# Reading a nanobody's interface with MutT

The surface this nanobody covers is a patch of strands and loops, bordered by a short stretch of helix, on the DNA mismatch repair protein MutT from Chloroflexota. It mixes charged and hydrophobic side chains with exposed backbone.

Target: MTNDQIRPQVGVGVVFLQGSRVFLAKRHGSHGEDTWASAGGHLEMGETLEECARREAMEELGVTVGDLRFLCVTNIIAYDKHYLDIEFLGDIGEQEPVLAEPEAFTESGWFPLDDLPQPLFEAVRYALDSLDTGQYYYPGC

Starting nanobody: QVQLVESGGGLVQVGGSLRLSCVVSGSDFDQFYMGWYRQAPGKRREMVADINSSGDTFYAGSVKGRFTISRDNAKKTSYLQMNNVKPEDTGVYYCRLIDRRIYWGQGTQVTVSS

Predicted structure:
């Protein structure tokens, strides 16, 4: 038996854009407390990465994601955690996100890409860099 | 490599109409989001209109009801129809494409005159 209690987990995040604005929510009650993040969570047994992105968006924000576009993979070692993070760009059309998990997020909004709230959660920081640069693999450190 | 070319800018009278076009060229891209942004002298670049892959549209409040964005995916082109233009619509209009990455055009000048 391998020691699965000390292995990295897999995280999945999804970024939503509306024009030049990104939807961000301020994390609460978990690692990266008080940092601004996109929707996301842990990959569960038996689901695809896309299924995870869609499930987390619905659970956290009450939105149904249409098209998804892969952005990047990041080996995140931060917040006393180690996880492999997969980020998507998602299309939610005209839907307005609503914080459905107030125990996980305290505030939210649409922020200009050139005037983002700080600090950003590490996963979304890489995802937004990927949107700007086209880089799709981040080794971490 | 991906290039965005805007056209259709120029001088237009208050209350008039103008149609901007943005043609995307290159290889290895898809059209996820297409949009139009503008920058007036001394101001930040702002979103004017955006259209997603499903055809849903989004507009700045200042242009809603006057401007219409559309796209023709086969021609890799987005359009901005500007009706009933006002002096505050003057600025440089930029095409934006998002595939996996954000791309910007060079911009086209629109000047609204009385």

All structures and binding effects here are model predictions, not experimental findings. Numbering runs sequentially along each chain rather than following an antibody scheme. Swapped residues belong to the binder, and the residues they touch belong to the target. Each mutant is built from and compared with the reference, the best design so far.

## CDR2 and CDR3 along the target's loops

Problem: In CDR2, F58 rests against target Q18, G93 and E94. What is the predicted binding consequence of F58→W?

Solution: Greatly enhanced binding, and this mutant becomes the reference. Tryptophan keeps those contacts and also reaches G19, while binder Y33 gains a hydrogen bond to the target's L17 backbone. The larger ring probably covers these glycine-containing loops more fully.

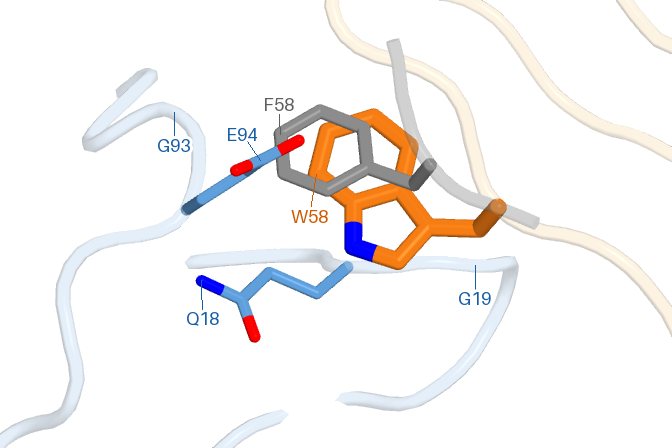
F58→W beside Q18, G19, G93 and E94, with the old side chain gray, the new one orange and target residues blue. In every panel, a dashed line is a polar contact in that particular model; the description keeps to bonds found in a majority of the models.

Problem: In CDR3, R100 touches R69 and hydrogen-bonds to the L71 and G134 backbones; R101 bonds to the D132 and T133 backbones. Is R100→H/R101→P a predicted gain, loss or neutral change?

Solution: Neutral, so the reference stays. Histidine bonds to L71 and S130, while proline lies against T133 and G134 without arginine's hydrogen bonds. New contacts may offset those lost.

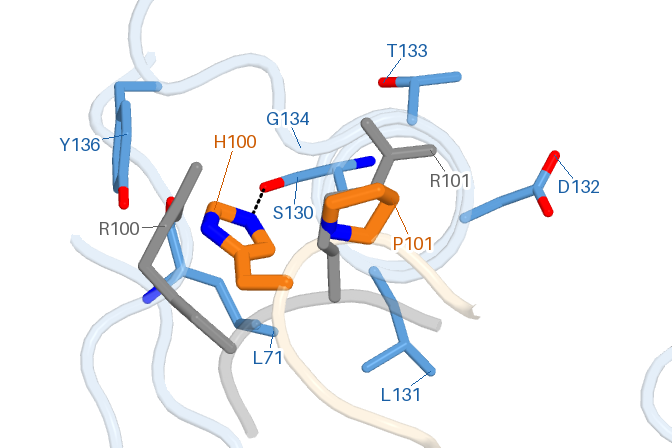
R100→H/R101→P near target L71, S130, T133, G134 and Y136.

Problem: The backbone of CDR1's D30 bonds to R69, and CDR2's N52 bonds to D91. True or false: D30→E/N52→E is predicted to bind about as well as the reference?

Solution: False; it fares far worse, with no reliable docking. Glutamate at 52 may be repelled by D91, though neither swap is tested alone.

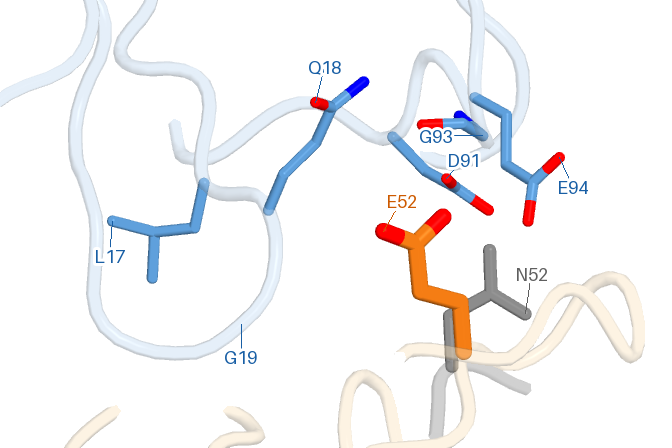
N52→E with target D91 and neighbours including G93 and E94.

Problem: D56 in CDR2 sits against E94, a like charge. What does D56→N do to predicted binding?

Solution: It reduces it sharply. Asparagine bonds to E94 and touches G93, but binder Y33 loses its bond to D91, and binder R100 its hold on R69 and the L71 backbone. The local chemistry looks better and does not explain the drop; the distant losses may matter more.

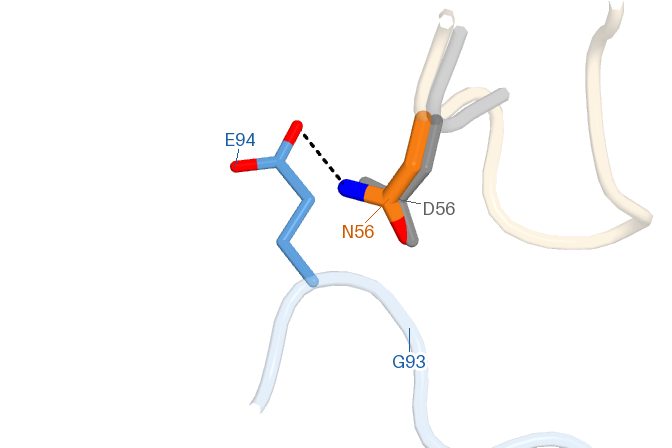
D56→N beside target G93 and E94.

## The strand face and its surroundings

Problem: CDR1's F32 lies across D67, R69, L89, G90 and D91, while the backbone of CDR3's D99 bonds to R69. Label F32→L/D99→N as a predicted gain, loss or neutral change.

Solution: Gain, and both swaps enter the reference. Leucine keeps all but the G90 contact, asparagine keeps the backbone bond, and binder Y33 now presses against D91. A smaller side chain may let CDR1 settle better, but this pair alone cannot assign the credit.

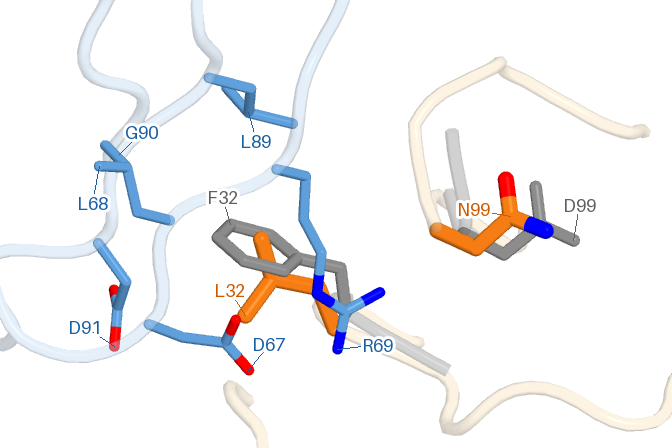
F32→L/D99→N near target D67, R69, L89, G90 and D91.

Problem: CDR1's Y33 bonds to the L17 backbone and D91, and W58 covers Q18, G19, G93 and E94. True or false: Y33→Q/W58→F leaves predicted binding about equal?

Solution: False; it is far worse, and no convincing complex forms. Shrinking both aromatic side chains probably removes too much packing.

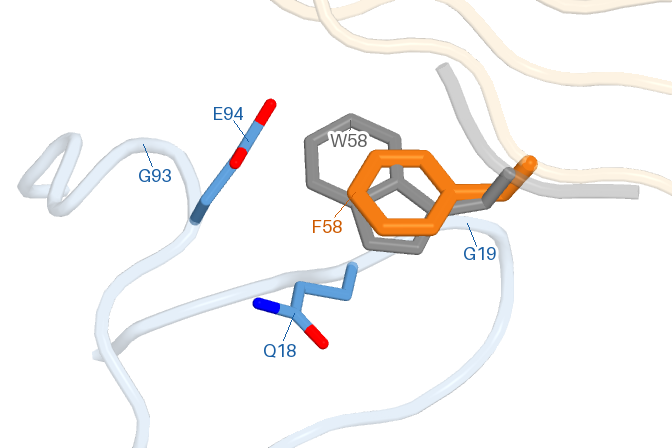
W58→F with target Q18, G19, G93 and E94.

Problem: L32 contacts D67, R69, L89 and D91, while CDR3's I98 only grazes L17, L89 and L131. Summarise the expected effect of L32→P/I98→T.

Solution: Greatly reduced binding, without a dependable placement. Proline may distort CDR1, and threonine may suit its leucine surroundings poorly.

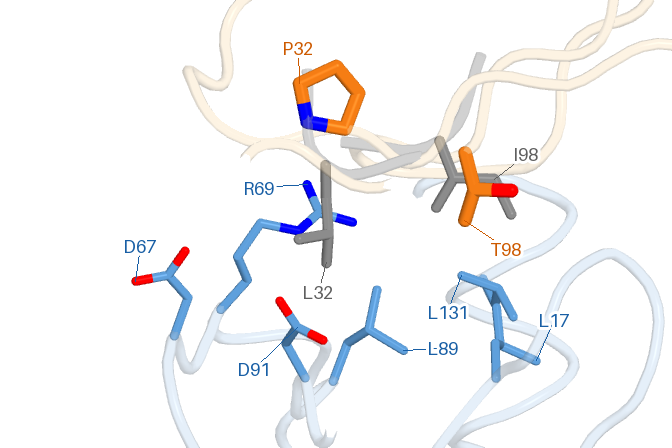
L32→P/I98→T near target L17, D67, R69, L89, D91 and L131.

## Around G19 and D91

Problem: D50 in CDR2 rests on G19. Is D50→T a computed gain, loss or neutral change?

Solution: A large loss, with no settled binding mode. Threonine's branch might crowd the loop, but the modest original contact does little to explain this.

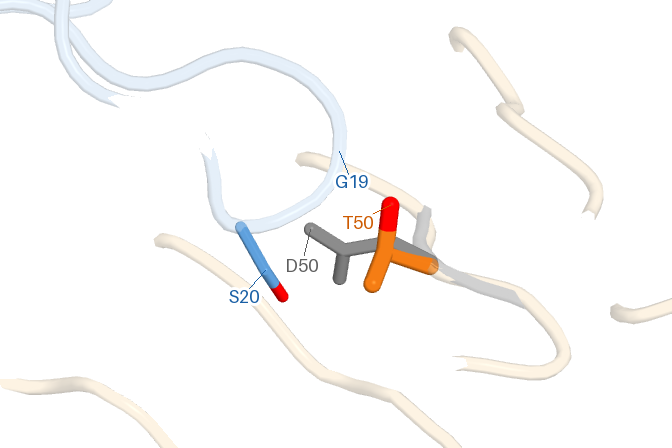
D50→T laid onto the reference pose, beside target G19 and S20.

Problem: Y33 bonds to L17 and D91, and N99 bonds through its backbone to R69. True or false: Y33→F/N99→G should bind about as well as the reference?

Solution: False; the prediction is far worse and the docking uncertain. Phenylalanine lacks tyrosine's hydrogen-bonding hydroxyl, and glycine may loosen CDR3. Either could be responsible.

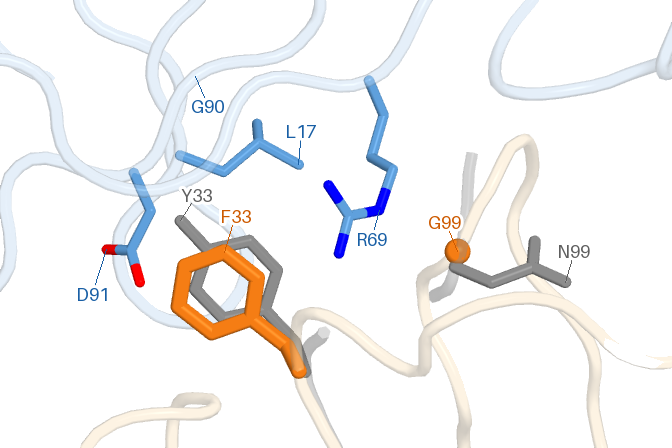
Y33→F/N99→G near target L17, R69, G90 and D91.

Problem: L32 lies on the strands around L89, and Y33 spans L17 and D91. How does L32→G/Y33→V affect modelled binding?

Solution: It weakens it greatly, leaving no trustworthy complex. Such small residues probably cannot fill the space between CDR1 and the target.

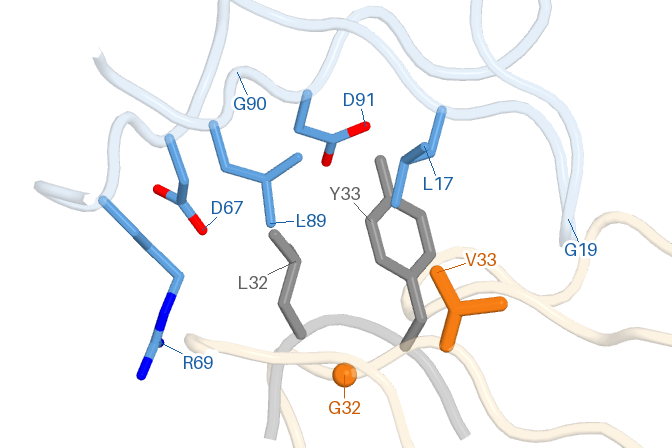
L32→G/Y33→V near target L17, D67, R69, L89 and D91.

Problem: W58 covers the G19 and G93 loops, while R101 touches T133 and G134 and bonds to the T133 backbone. Classify the predicted effect of W58→T/R101→L.

Solution: A large loss, with no clear placement. Since position 101 accepts proline in an earlier pair, the missing tryptophan ring is the likelier cause.

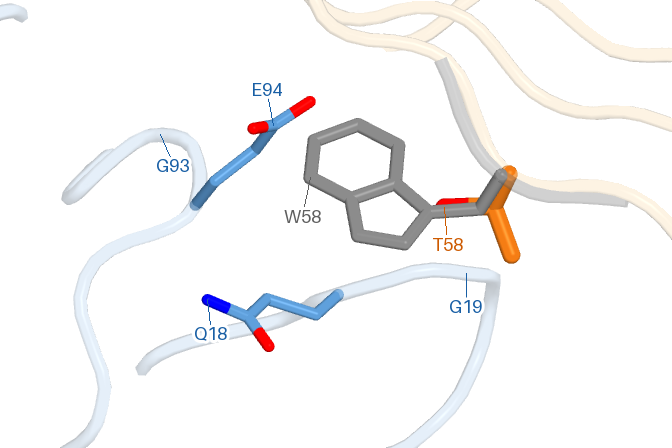
W58→T laid onto the reference pose, with target Q18, G19, G93 and E94.

Problem: N52 bonds to D91, and D56 sits against E94. True or false: N52→D/D56→E is expected to match the reference in binding?

Solution: False; it is far worse and finds no secure fit. Aspartate at 52 would face another acid, and the longer glutamate may worsen repulsion with E94.

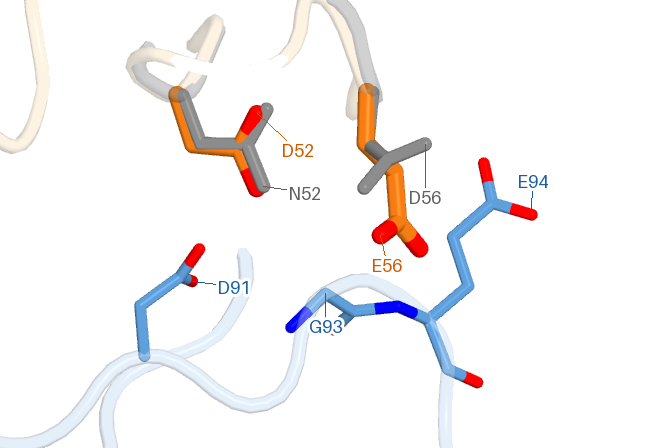
N52→D/D56→E laid onto the reference pose, near target D91, G93 and E94.

## R69 and the neighbouring aromatic sites

Problem: CDR1's Q31 brushes R69, to which the N99 backbone bonds. What binding consequence is predicted for Q31→S/N99→K?

Solution: Much reduced binding. The nanobody shifts, neither new residue holds a steady contact, and binder Y33 and Y37 lose their bonds to target L17 and S20. Repulsion between lysine and R69 is a plausible cause.

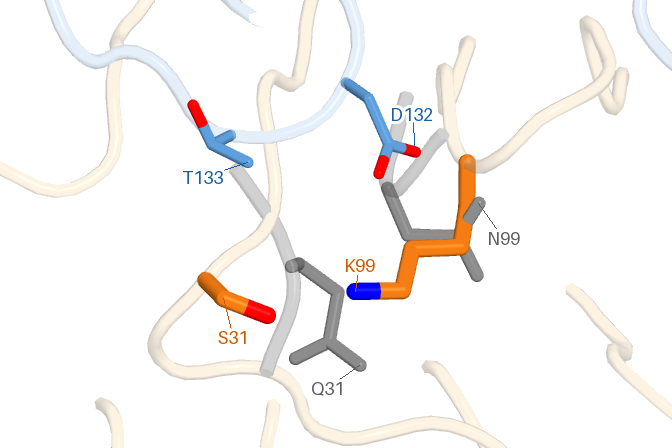
Q31→S/N99→K with the old binder laid onto the new pose, near target D132 and T133.

Problem: L32 touches D67, R69, L89 and D91. With N99 retained, is L32→F a predicted gain, loss or neutral change?

Solution: A large loss. The ring regains G90, but binder D30 loses its backbone bond to R69 and binder Y33 its packing against D91. This isolates leucine's advantage in this background, probably a better fit that leaves its neighbours seated.

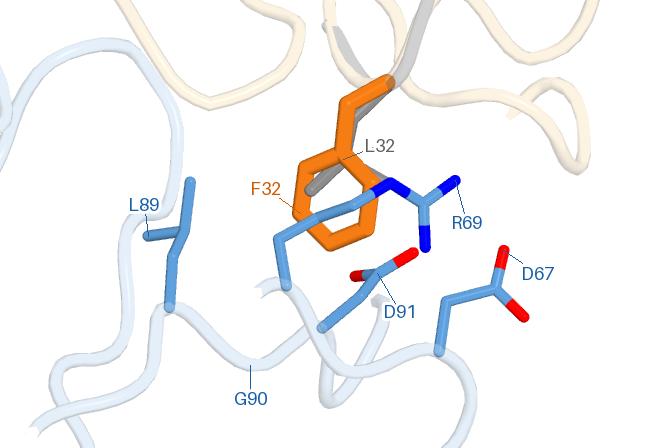
L32→F against target D67, R69, L89, G90 and D91.

Problem: Y33 links L17 and D91, and D56 adjoins E94. True or false: Y33→M/D56→N leaves computed binding about unchanged?

Solution: False; it is far worse, with no credible docking. Methionine cannot reproduce tyrosine's hydrogen bonding, but D56→N is already damaging alone, so methionine's share is unknown.

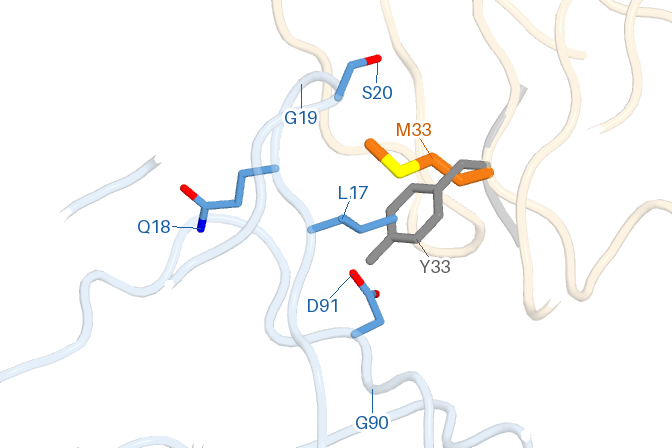
Y33→M laid onto the reference pose, near target L17, G19, G90 and D91.

Problem: W58 lies over Q18, G19, G93 and E94. Summarise the predicted effect of W58→F alone.

Solution: Reduced binding. Phenylalanine keeps only G93 and E94, binder Y33 lets go of L17, and binder M47 leaves G19. Hydrogen bonds gained elsewhere apparently cannot replace the broader ring.

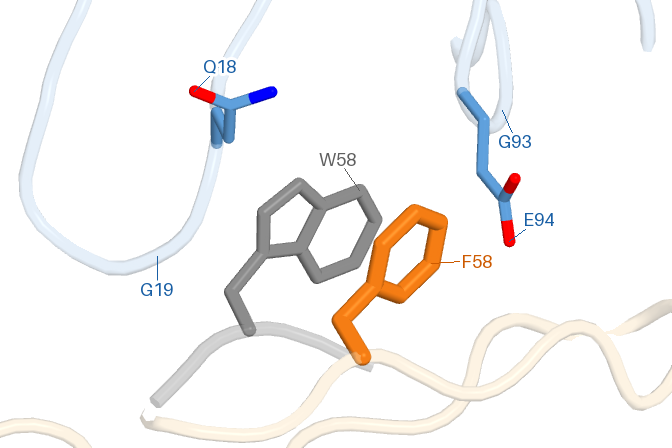
W58→F beside target Q18, G19, G93 and E94.

## The whole interface

The best design carries F32→L/F58→W/D99→N. It has a confidently modelled interface and is predicted to bind far better than the starting nanobody.

Its sequence: QVQLVESGGGLVQVGGSLRLSCVVSGSDFDQLYMGWYRQAPGKRREMVADINSSGDTWYAGSVKGRFTISRDNAKKTSYLQMNNVKPEDTGVYYCRLINRRIYWGQGTQVTVSS

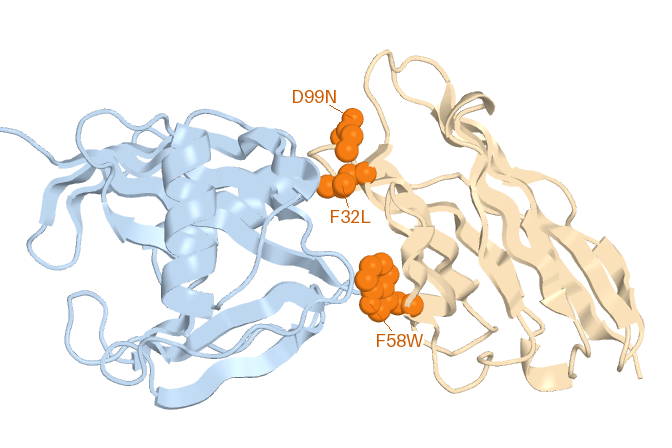
The final complex, with the target pale blue, the binder pale orange and the changed side chains as orange spheres.

The predictions favor a broad tryptophan at binder position 58, over target Q18, G19, G93 and E94, and leucine rather than phenylalanine at 32, on the strands around L89. They favor keeping binder D50 beside G19, and D56 despite its acidic neighbour E94. Tyrosine at 33, bridging L17 and D91, and neutral asparagine at 52 also look valuable, although both are only ever replaced alongside other swaps.

In CDR3, asparagine at 99 is compatible with the backbone bond to target R69, and positions 100 and 101 allow some variation. The models argue against shrinking the aromatics at 33 and 58 and, more tentatively, against an acid at 52, lysine at 99, or glycine or proline at 32.